Researcher: The target is archaeal ribonuclease P protein component 1: MLQQEKKRQQALQILKTNFINSFLENKLHPQIKGRVINETKNSFLVETNQGEKRTLKQNNIFTFTFQDKKKYKINGNLLVGNIWERLKKY

The starting nanobody, numbered sequentially along its chain, is: EVQLVESGGGVVQPGRSLRLSCAASGFTLSDYETHWVRQAPGKGLEWIGYIVLISYTEYNPSLKSLVTISRDDSTNTLYLQMNSLRAEDTAIYYCAKEDSQISLEGDLDDLDYWGKGTLVTVSS

Co-folded model of the target and the binder:
């Protein structure tokens, strides 16, 4: 019970987060890993060691490392849309 | 109501193969991570792997060469194929669902729904 509410509150905080400058790894396309430099409704633009690469949010699994150094595994389908659209769905 | 029902366990000889099934209801398998986990007698839980999305899988590196996880979306059924079985593969095998789609990586505490398990005994 407390663990499920804690999980819900953590999810809400992540959905409110500005992903710019976080470290992203796409688990389905591991060559796409690096700093998030831009975000659109449906994609992230990622600065990788092989240049800038765009990855779609939908049907991908990402890990994000924020300033807290923890790796959050996030289903990209939850991230489609701007912050308002994501919070309304959640 | 989320339900997970494992089947296909039994006694098998070493070197043989076995496919376990997990019938899922109350959710769509492609939307949520669904995991296989096993527990050998007197041992802790050992994570095997999961499947999500179209066909994305991850496996415990120590088991990756021995197992394959697959799914039939038309029957909402999860499978675990095990090959070249050994005595140390004797265990209760569980399927389990992660409720959250945001989690800390590698945390078994995130598995919210569990089946009752199916016993696999590898014995000559």
């Amino acid at each position: 019970m407390l663990q499920q509410e804690k999980k819900r509150q953590q999810a809400l905080q992540i959905l409110k987060t500005n992903f710019i400058n976080s470290f992203l790894e796409n688990k389905l396309h591991p060559q796409i890993k690096g700093r998030v430099i831009n975000e659109t409704k449906n994609s992230f633009l990622v600065e990788t060691n092989q240049g800038e690469k765009r990855t779609l949010k939908q049907n991908n699994i990402f890990t994000f490392t924020f300033q807290d150094k923890k790796k959050y595994k996030i289903n990209g389908n939850l991230l489609v849309g701007n912050i308002w659209e994501r919070l309304k769905k959640y | 109501e989320v339900q997970l029902v494992e089947s296909g366990g039994g006694v098998v000889q070493p070197g043989r193969s076995l496919r376990l099934s997990c019938a899922a209801s109350g959710f769509t398998l492609s939307d949520y991570e669904t995991h296989w986990v096993r527990q050998a007698p007197g041992k802790g839980l050992e994570w095997i792997g999961y499947i999500v999305l179209i066909s994305y899988t991850e496996y415990n590196p120590s088991l990756k060469s021995l197992v394959t996880i697959s799914r039939d979306d038309s029957t909402n059924t999860l499978y675990l194929q095990m090959n070249s079985l050994r005595a140390e593969d004797t265990a209760i095998y569980y399927c389990a669902k992660e409720d959250s789609q945001i989690s800390l990586e590698g945390d078994l505490d995130d598995l919210d729904y569990w089946g009752k398990g199916t016993l696999v005994t590898v014995s000559s």

Modeller: All structures and effects on binding here are computed, not measured.

Researcher: What does S103->L do in the nanobody's CDR3?

Modeller: The starting design has no reliable pose, so serine's contacts are unknown. Predicted binding is essentially unchanged, and the pose remains uncertain. The starting design stays the parent.

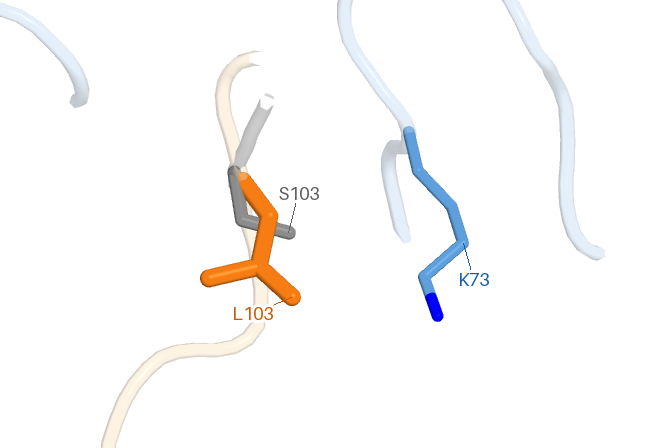
S103->L beside target K73, with the old side chain gray, the new one orange and target residues blue. Here and below, any dashes link polar atoms that lie close in one sampled model; the description keeps to bonds found in a majority of the models.

Researcher: And Y56->W, in CDR2?

Modeller: This variant is a poorer predicted binder. Neither version settles on the target, so contacts offer no explanation.

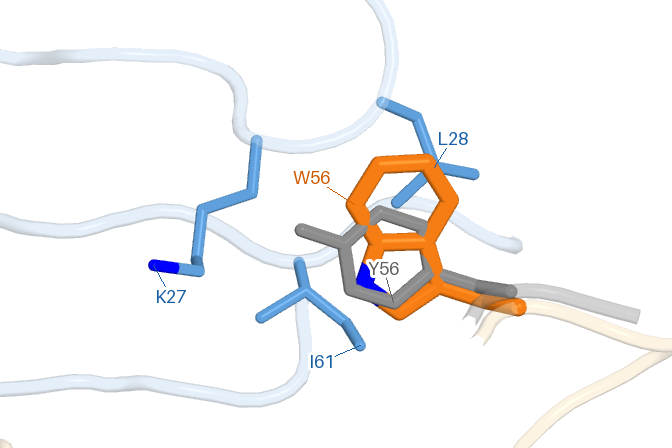
Y56->W with target K27, L28 and I61.

Researcher: What about Y50->Q in the same loop?

Modeller: It is expected to reduce affinity, again without a dependable pose to interpret.

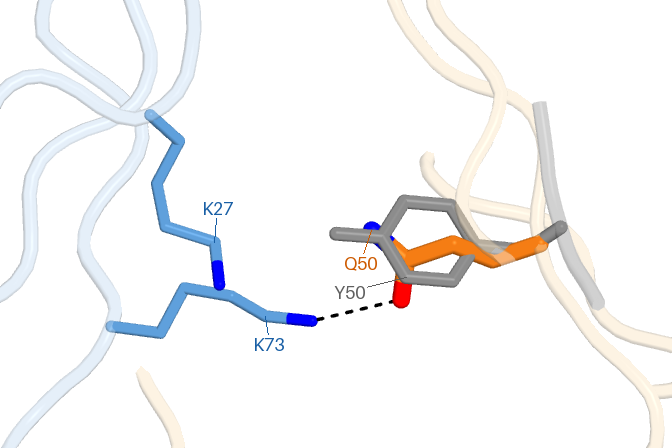
Y50->Q with target K27 and K73.

Researcher: Back in CDR3, how does D110->Y fare?

Modeller: It is predicted to boost binding greatly, and the variant becomes the parent. A defined pose emerges, with Y110 lying against target K7 and hydrogen-bonding to Q10. An aromatic ring probably suits this helix because it can cover the hydrocarbon stretch of the lysine.

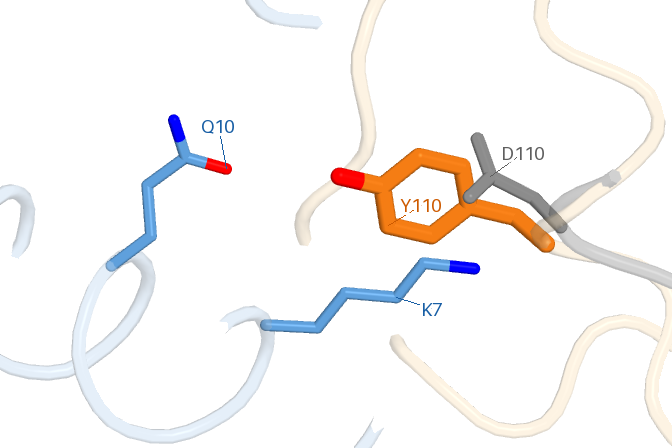
D110->Y with target K7 and Q10.

Researcher: What happens with Q101->G/E105->P/G106->N/Y110->W, all in CDR3?

Modeller: In the parent, Q101 touches target N75 and L78, E105 meets target K27 and K71, G106 has no stable partner, and Y110 engages target K7 and Q10. The variant is predicted to bind worse. G101 keeps only its backbone bond to target N75, P105 gives up the K27 salt bridge and K71 backbone bond, and W110 lacks the Q10 bond. Any of these losses could contribute.

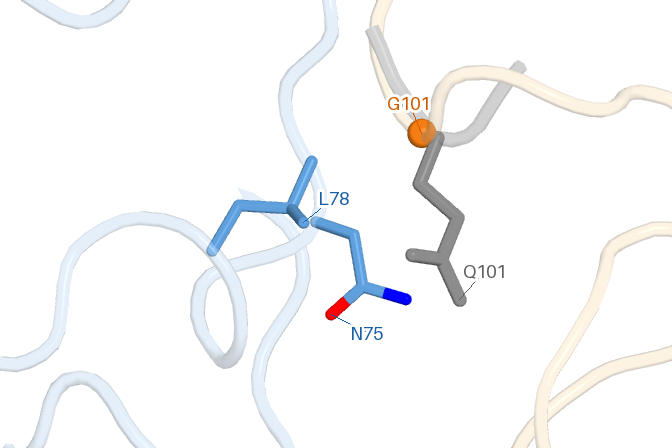
Q101->G with target N75 and L78.

Researcher: And E33->M/S103->D, spanning CDR1 and CDR3?

Modeller: Both old residues hold target K73, E33 by a salt bridge and S103 backbone to backbone. The pair is predicted to diminish binding. The backbone bond survives and binder E58 picks up K73, but M33 cannot pair charges, and binder E105 loses its bridge to target K27. Those losses may outweigh the gains.

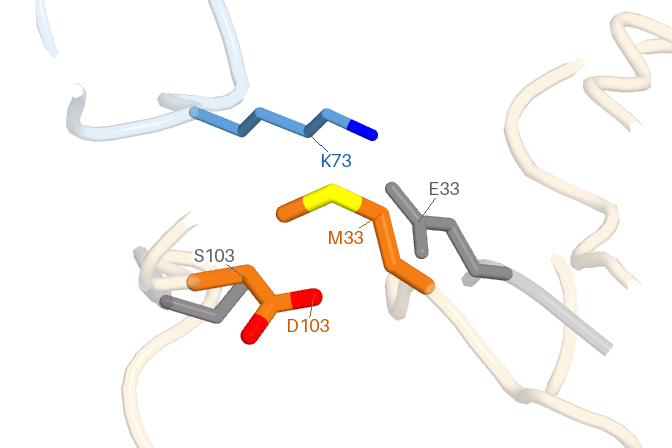
S103->D and E33->M around target K73.

Researcher: What about L104->E/D109->Y?

Modeller: L104 rests against target K70 and Y72, while D109 has a backbone hydrogen bond with target K7. This is a far poorer predicted binder. No reliable pose remains, so the cause is unclear.

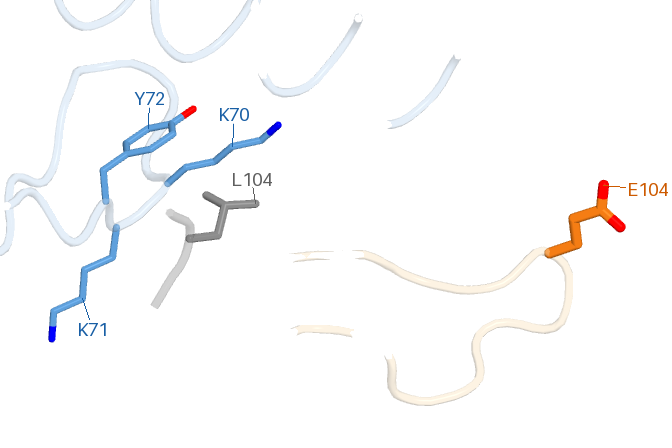
L104->E overlaid on the parent's pose, with target K70, K71 and Y72.

Researcher: How about E33->D/L104->K/D109->I/D112->A?

Modeller: The first three positions have the contacts just described, and D112 hydrogen-bonds to target Q4. Together the mutations are expected to reduce affinity. D33 preserves its salt bridge, but K104 brings positive charge near target K70, and I109 and A112 disengage. Removing acids and adding lysine probably suits this basic surface poorly.

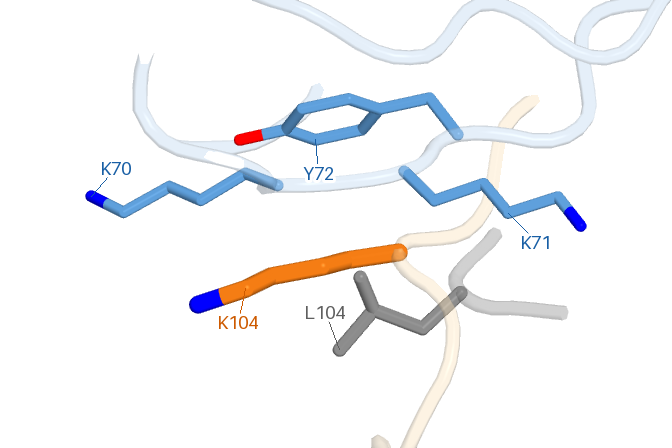
L104->K with target K70, K71 and Y72.

Researcher: What comes of Q101->G/Y110->F?

Modeller: Q101 lies against target N75 and L78, and Y110 reaches target K7 and Q10. The variant is predicted to bind better and becomes the parent. G101 retains the backbone bond to target N75, and F110 spreads across target K7, R8 and A11. Binder D107 and D109 gain salt bridges to target K7, and binder D112 to R8. The loop may fit the helix more closely, though neither mutation can be credited alone.

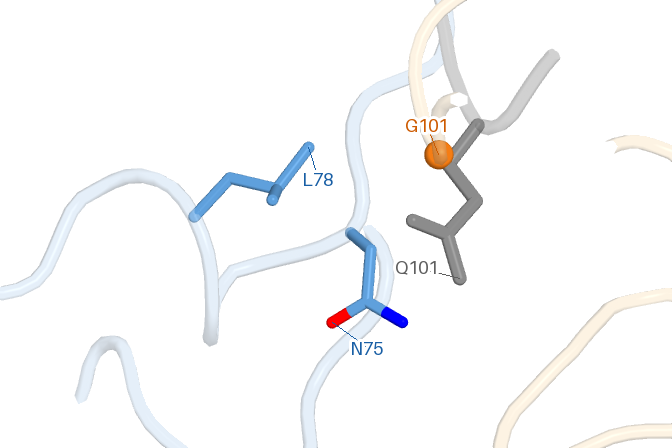
Q101->G beside target N75 and L78.

Researcher: And Y56->V/S103->Y/D109->R/F110->D?

Modeller: Y56 covers target K27 and L28, S103 bonds to target K73, and D109 and F110 hold the target helix around K7. Predicted binding is far worse, and the pose becomes uncertain. Losing two rings and placing arginine by a basic helix are plausible causes.

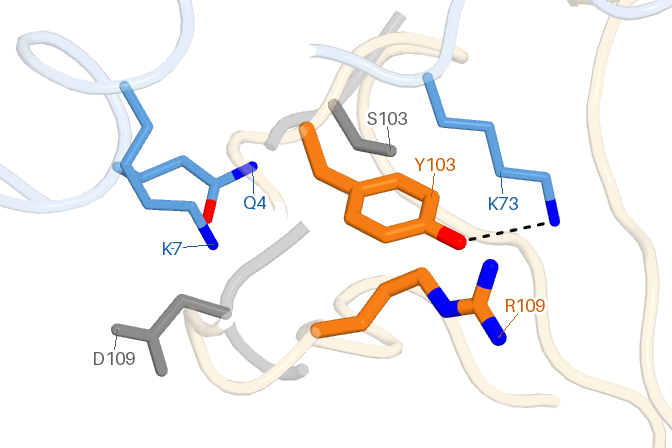
S103->Y and D109->R with target Q4, K7 and K73.

Researcher: What does S100->L/F110->Y do?

Modeller: S100 only grazes target L12 and L78, whereas F110 sits on target K7, R8 and A11. The result is a poorer predicted binder. L100 reaches target R8, but Y110 covers only K7, and R8's salt bridge shifts from binder D112 to D99. The ring's narrower contact may be responsible, although leucine could also matter.

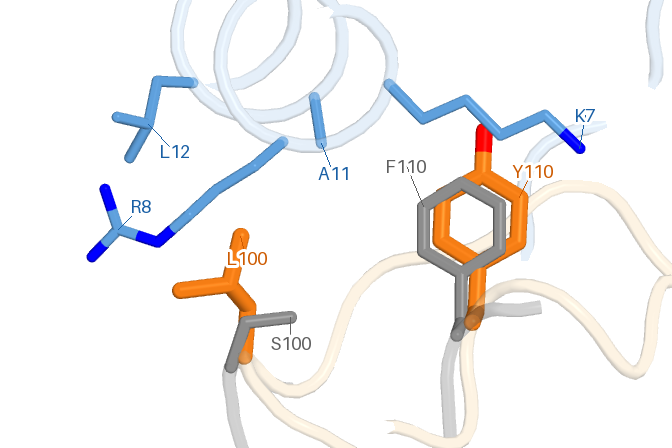
F110->Y and S100->L with target K7, R8, A11 and L12.

Researcher: And F110->D alone?

Modeller: Taking the ring off target K7, R8 and A11 is expected to reduce affinity sharply. D110 and binder D112 pair with target K7, but the loop's earlier salt bridges to the helix disappear. This suggests the ring both supplies nonpolar contact and positions the neighbouring acids, which another negative charge cannot do.

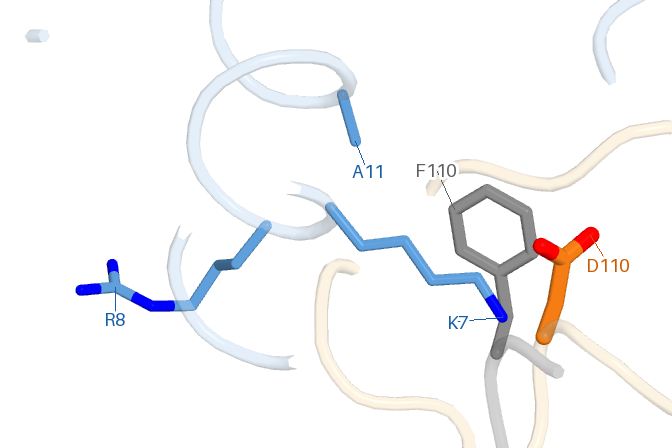
F110->D with target K7, R8 and A11.

Researcher: What about F110->W/L111->I?

Modeller: Next to F110's patch, L111 just brushes target R8. This variant is predicted to bind much worse. W110 lies on target K7 and Q10, I111 makes no lasting contact, and binder D107 and D112 lose their salt bridges. The larger ring may not fit phenylalanine's site, but its effect is not isolated.

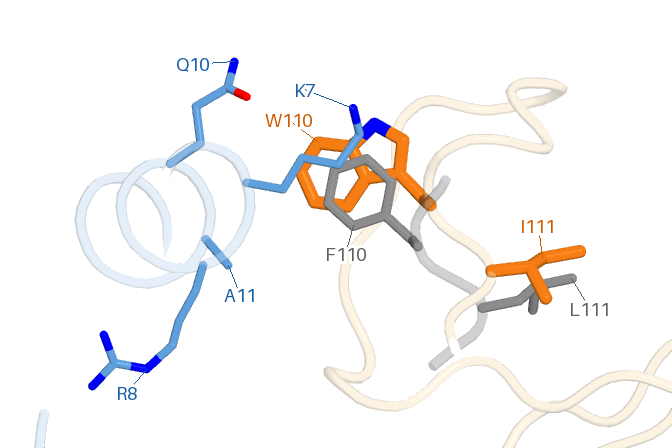
F110->W and L111->I with target K7, R8, Q10 and A11.

Researcher: How does L29->I/E98->Q/L104->Q/E105->P fare?

Modeller: L29 in CDR1 and E98 in CDR3 have no consistent target partners. L104 touches target K7, K70 and Y72, and E105 bonds to target K27 and K71. The combination is expected to enhance affinity and becomes the parent. Q104, P105 and binder I102 now gather against target Y72, with P105 also on K71. Binder Y50 and Y56 gain hydrogen bonds to target K73 and the K27 backbone, respectively. Proline may steady the loop, while I29 and Q98, still out of contact, could act indirectly.

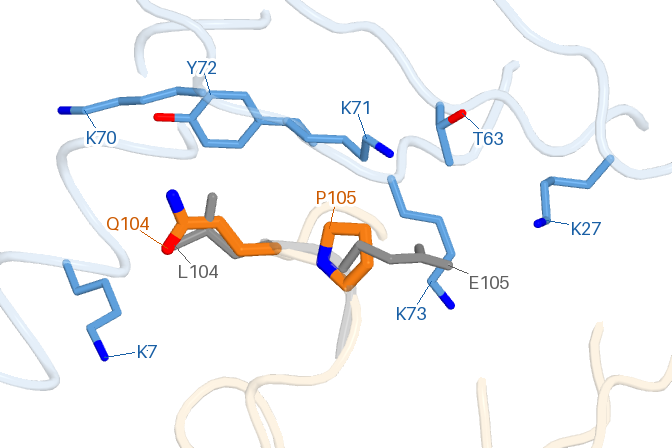
E105->P and L104->Q with target K27, K70, K71 and Y72.

Researcher: And G101->Q/Q104->L/P105->E/F110->G?

Modeller: G101 bonds to target N75, Q104 and P105 flank target Y72, and F110 covers the helix. These mutations are predicted to diminish binding greatly, leaving no trustworthy pose. The first three restore residues from an earlier parent with a defined pose, which points to the missing ring as the likeliest cause.

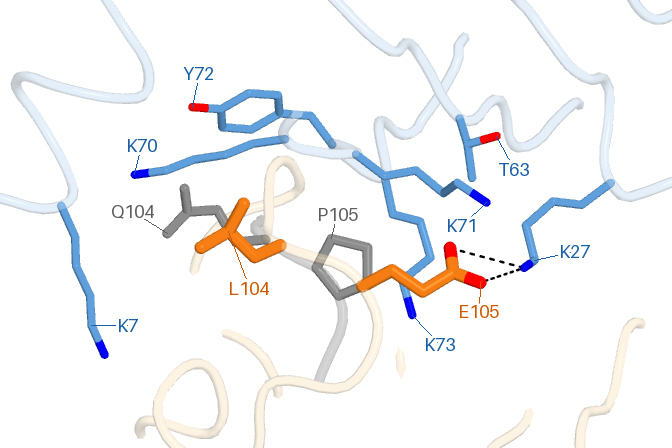
P105->E and Q104->L with target K27, K70, K71 and Y72.

Researcher: What about just P105->E/F110->G?

Modeller: P105 lies against target K71 and Y72, and F110 against target K7, R8 and A11. The variant is a much poorer predicted binder. E105 only skims target K27, T63 and K71, G110 loses contact, and binder D112 parts from target R8. Both patches appear to loosen.

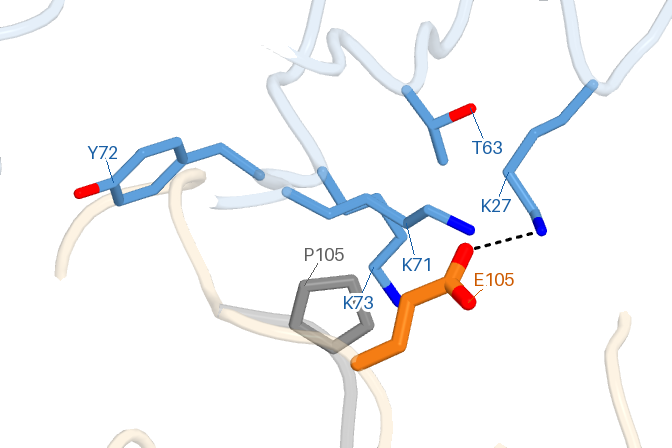
P105->E with target K27, T63, K71 and Y72.

Researcher: In CDR2, what does Y50->F/L53->H do?

Modeller: Y50 leans on target K73 and hydrogen-bonds to it, while L53 nestles among target L28, N59, N60 and I61. The pair is expected to reduce affinity substantially. F50 still touches K73 but has no hydroxyl to bond with, and H53 retains only target I61, perhaps because a polar ring fits this patch poorly. Either loss could dominate.

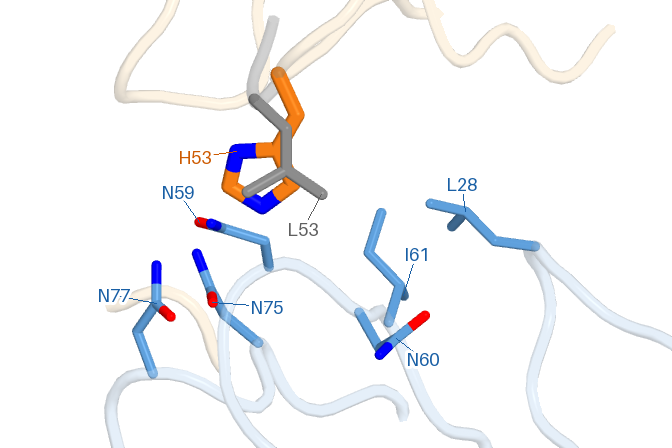
L53->H with target L28, N59, N60 and I61.

Researcher: Which design comes out best overall?

Modeller: The current parent, a far better predicted binder than the start, with a confidently modelled interface. It carries L29->I/E98->Q/Q101->G/L104->Q/E105->P/D110->F: EVQLVESGGGVVQPGRSLRLSCAASGFTISDYETHWVRQAPGKGLEWIGYIVLISYTEYNPSLKSLVTISRDDSTNTLYLQMNSLRAEDTAIYYCAKQDSGISQPGDLDFLDYWGKGTLVTVSS

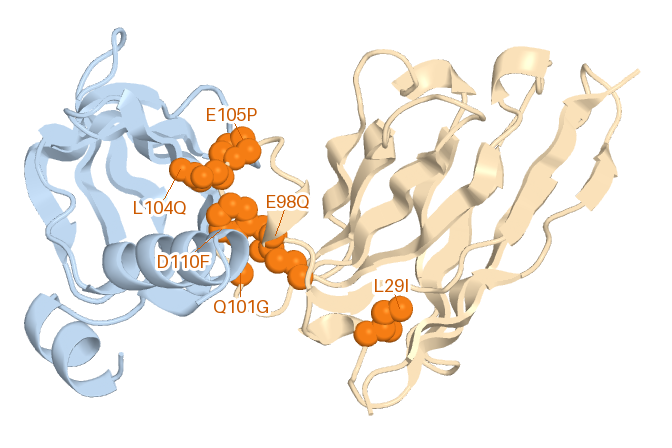
The final complex, with the target pale blue, the binder pale orange and side chains that differ from the start as orange spheres.

Researcher: What does this target want from a binder?

Modeller: The predictions favor an aromatic ring at binder position 110, preferably phenylalanine, against target K7, R8 and A11. Around it they favor acids at binder 107, 109 and 112 to pair with the helix's positive charges.

Binder G101 and S103 form backbone bonds along the target strand at N75 and K73, while hydrophobic I102 sits between that strand and the helix. Binder Q104 and P105 cover target Y72, although they, like G101, show a predicted benefit only in combinations.

Outside CDR3, the favored pattern is an acid at 33 and tyrosine at 50 for target K73, leucine at 53 for the patch around target L28 and I61, and Y56 and E58 for target K27. The predictions argue most clearly against aspartate at 110. Combined mutations also caution against glycine or tryptophan there, stripping the interface acids, adding positive charge near target lysines, and changing Y50 and L53 together.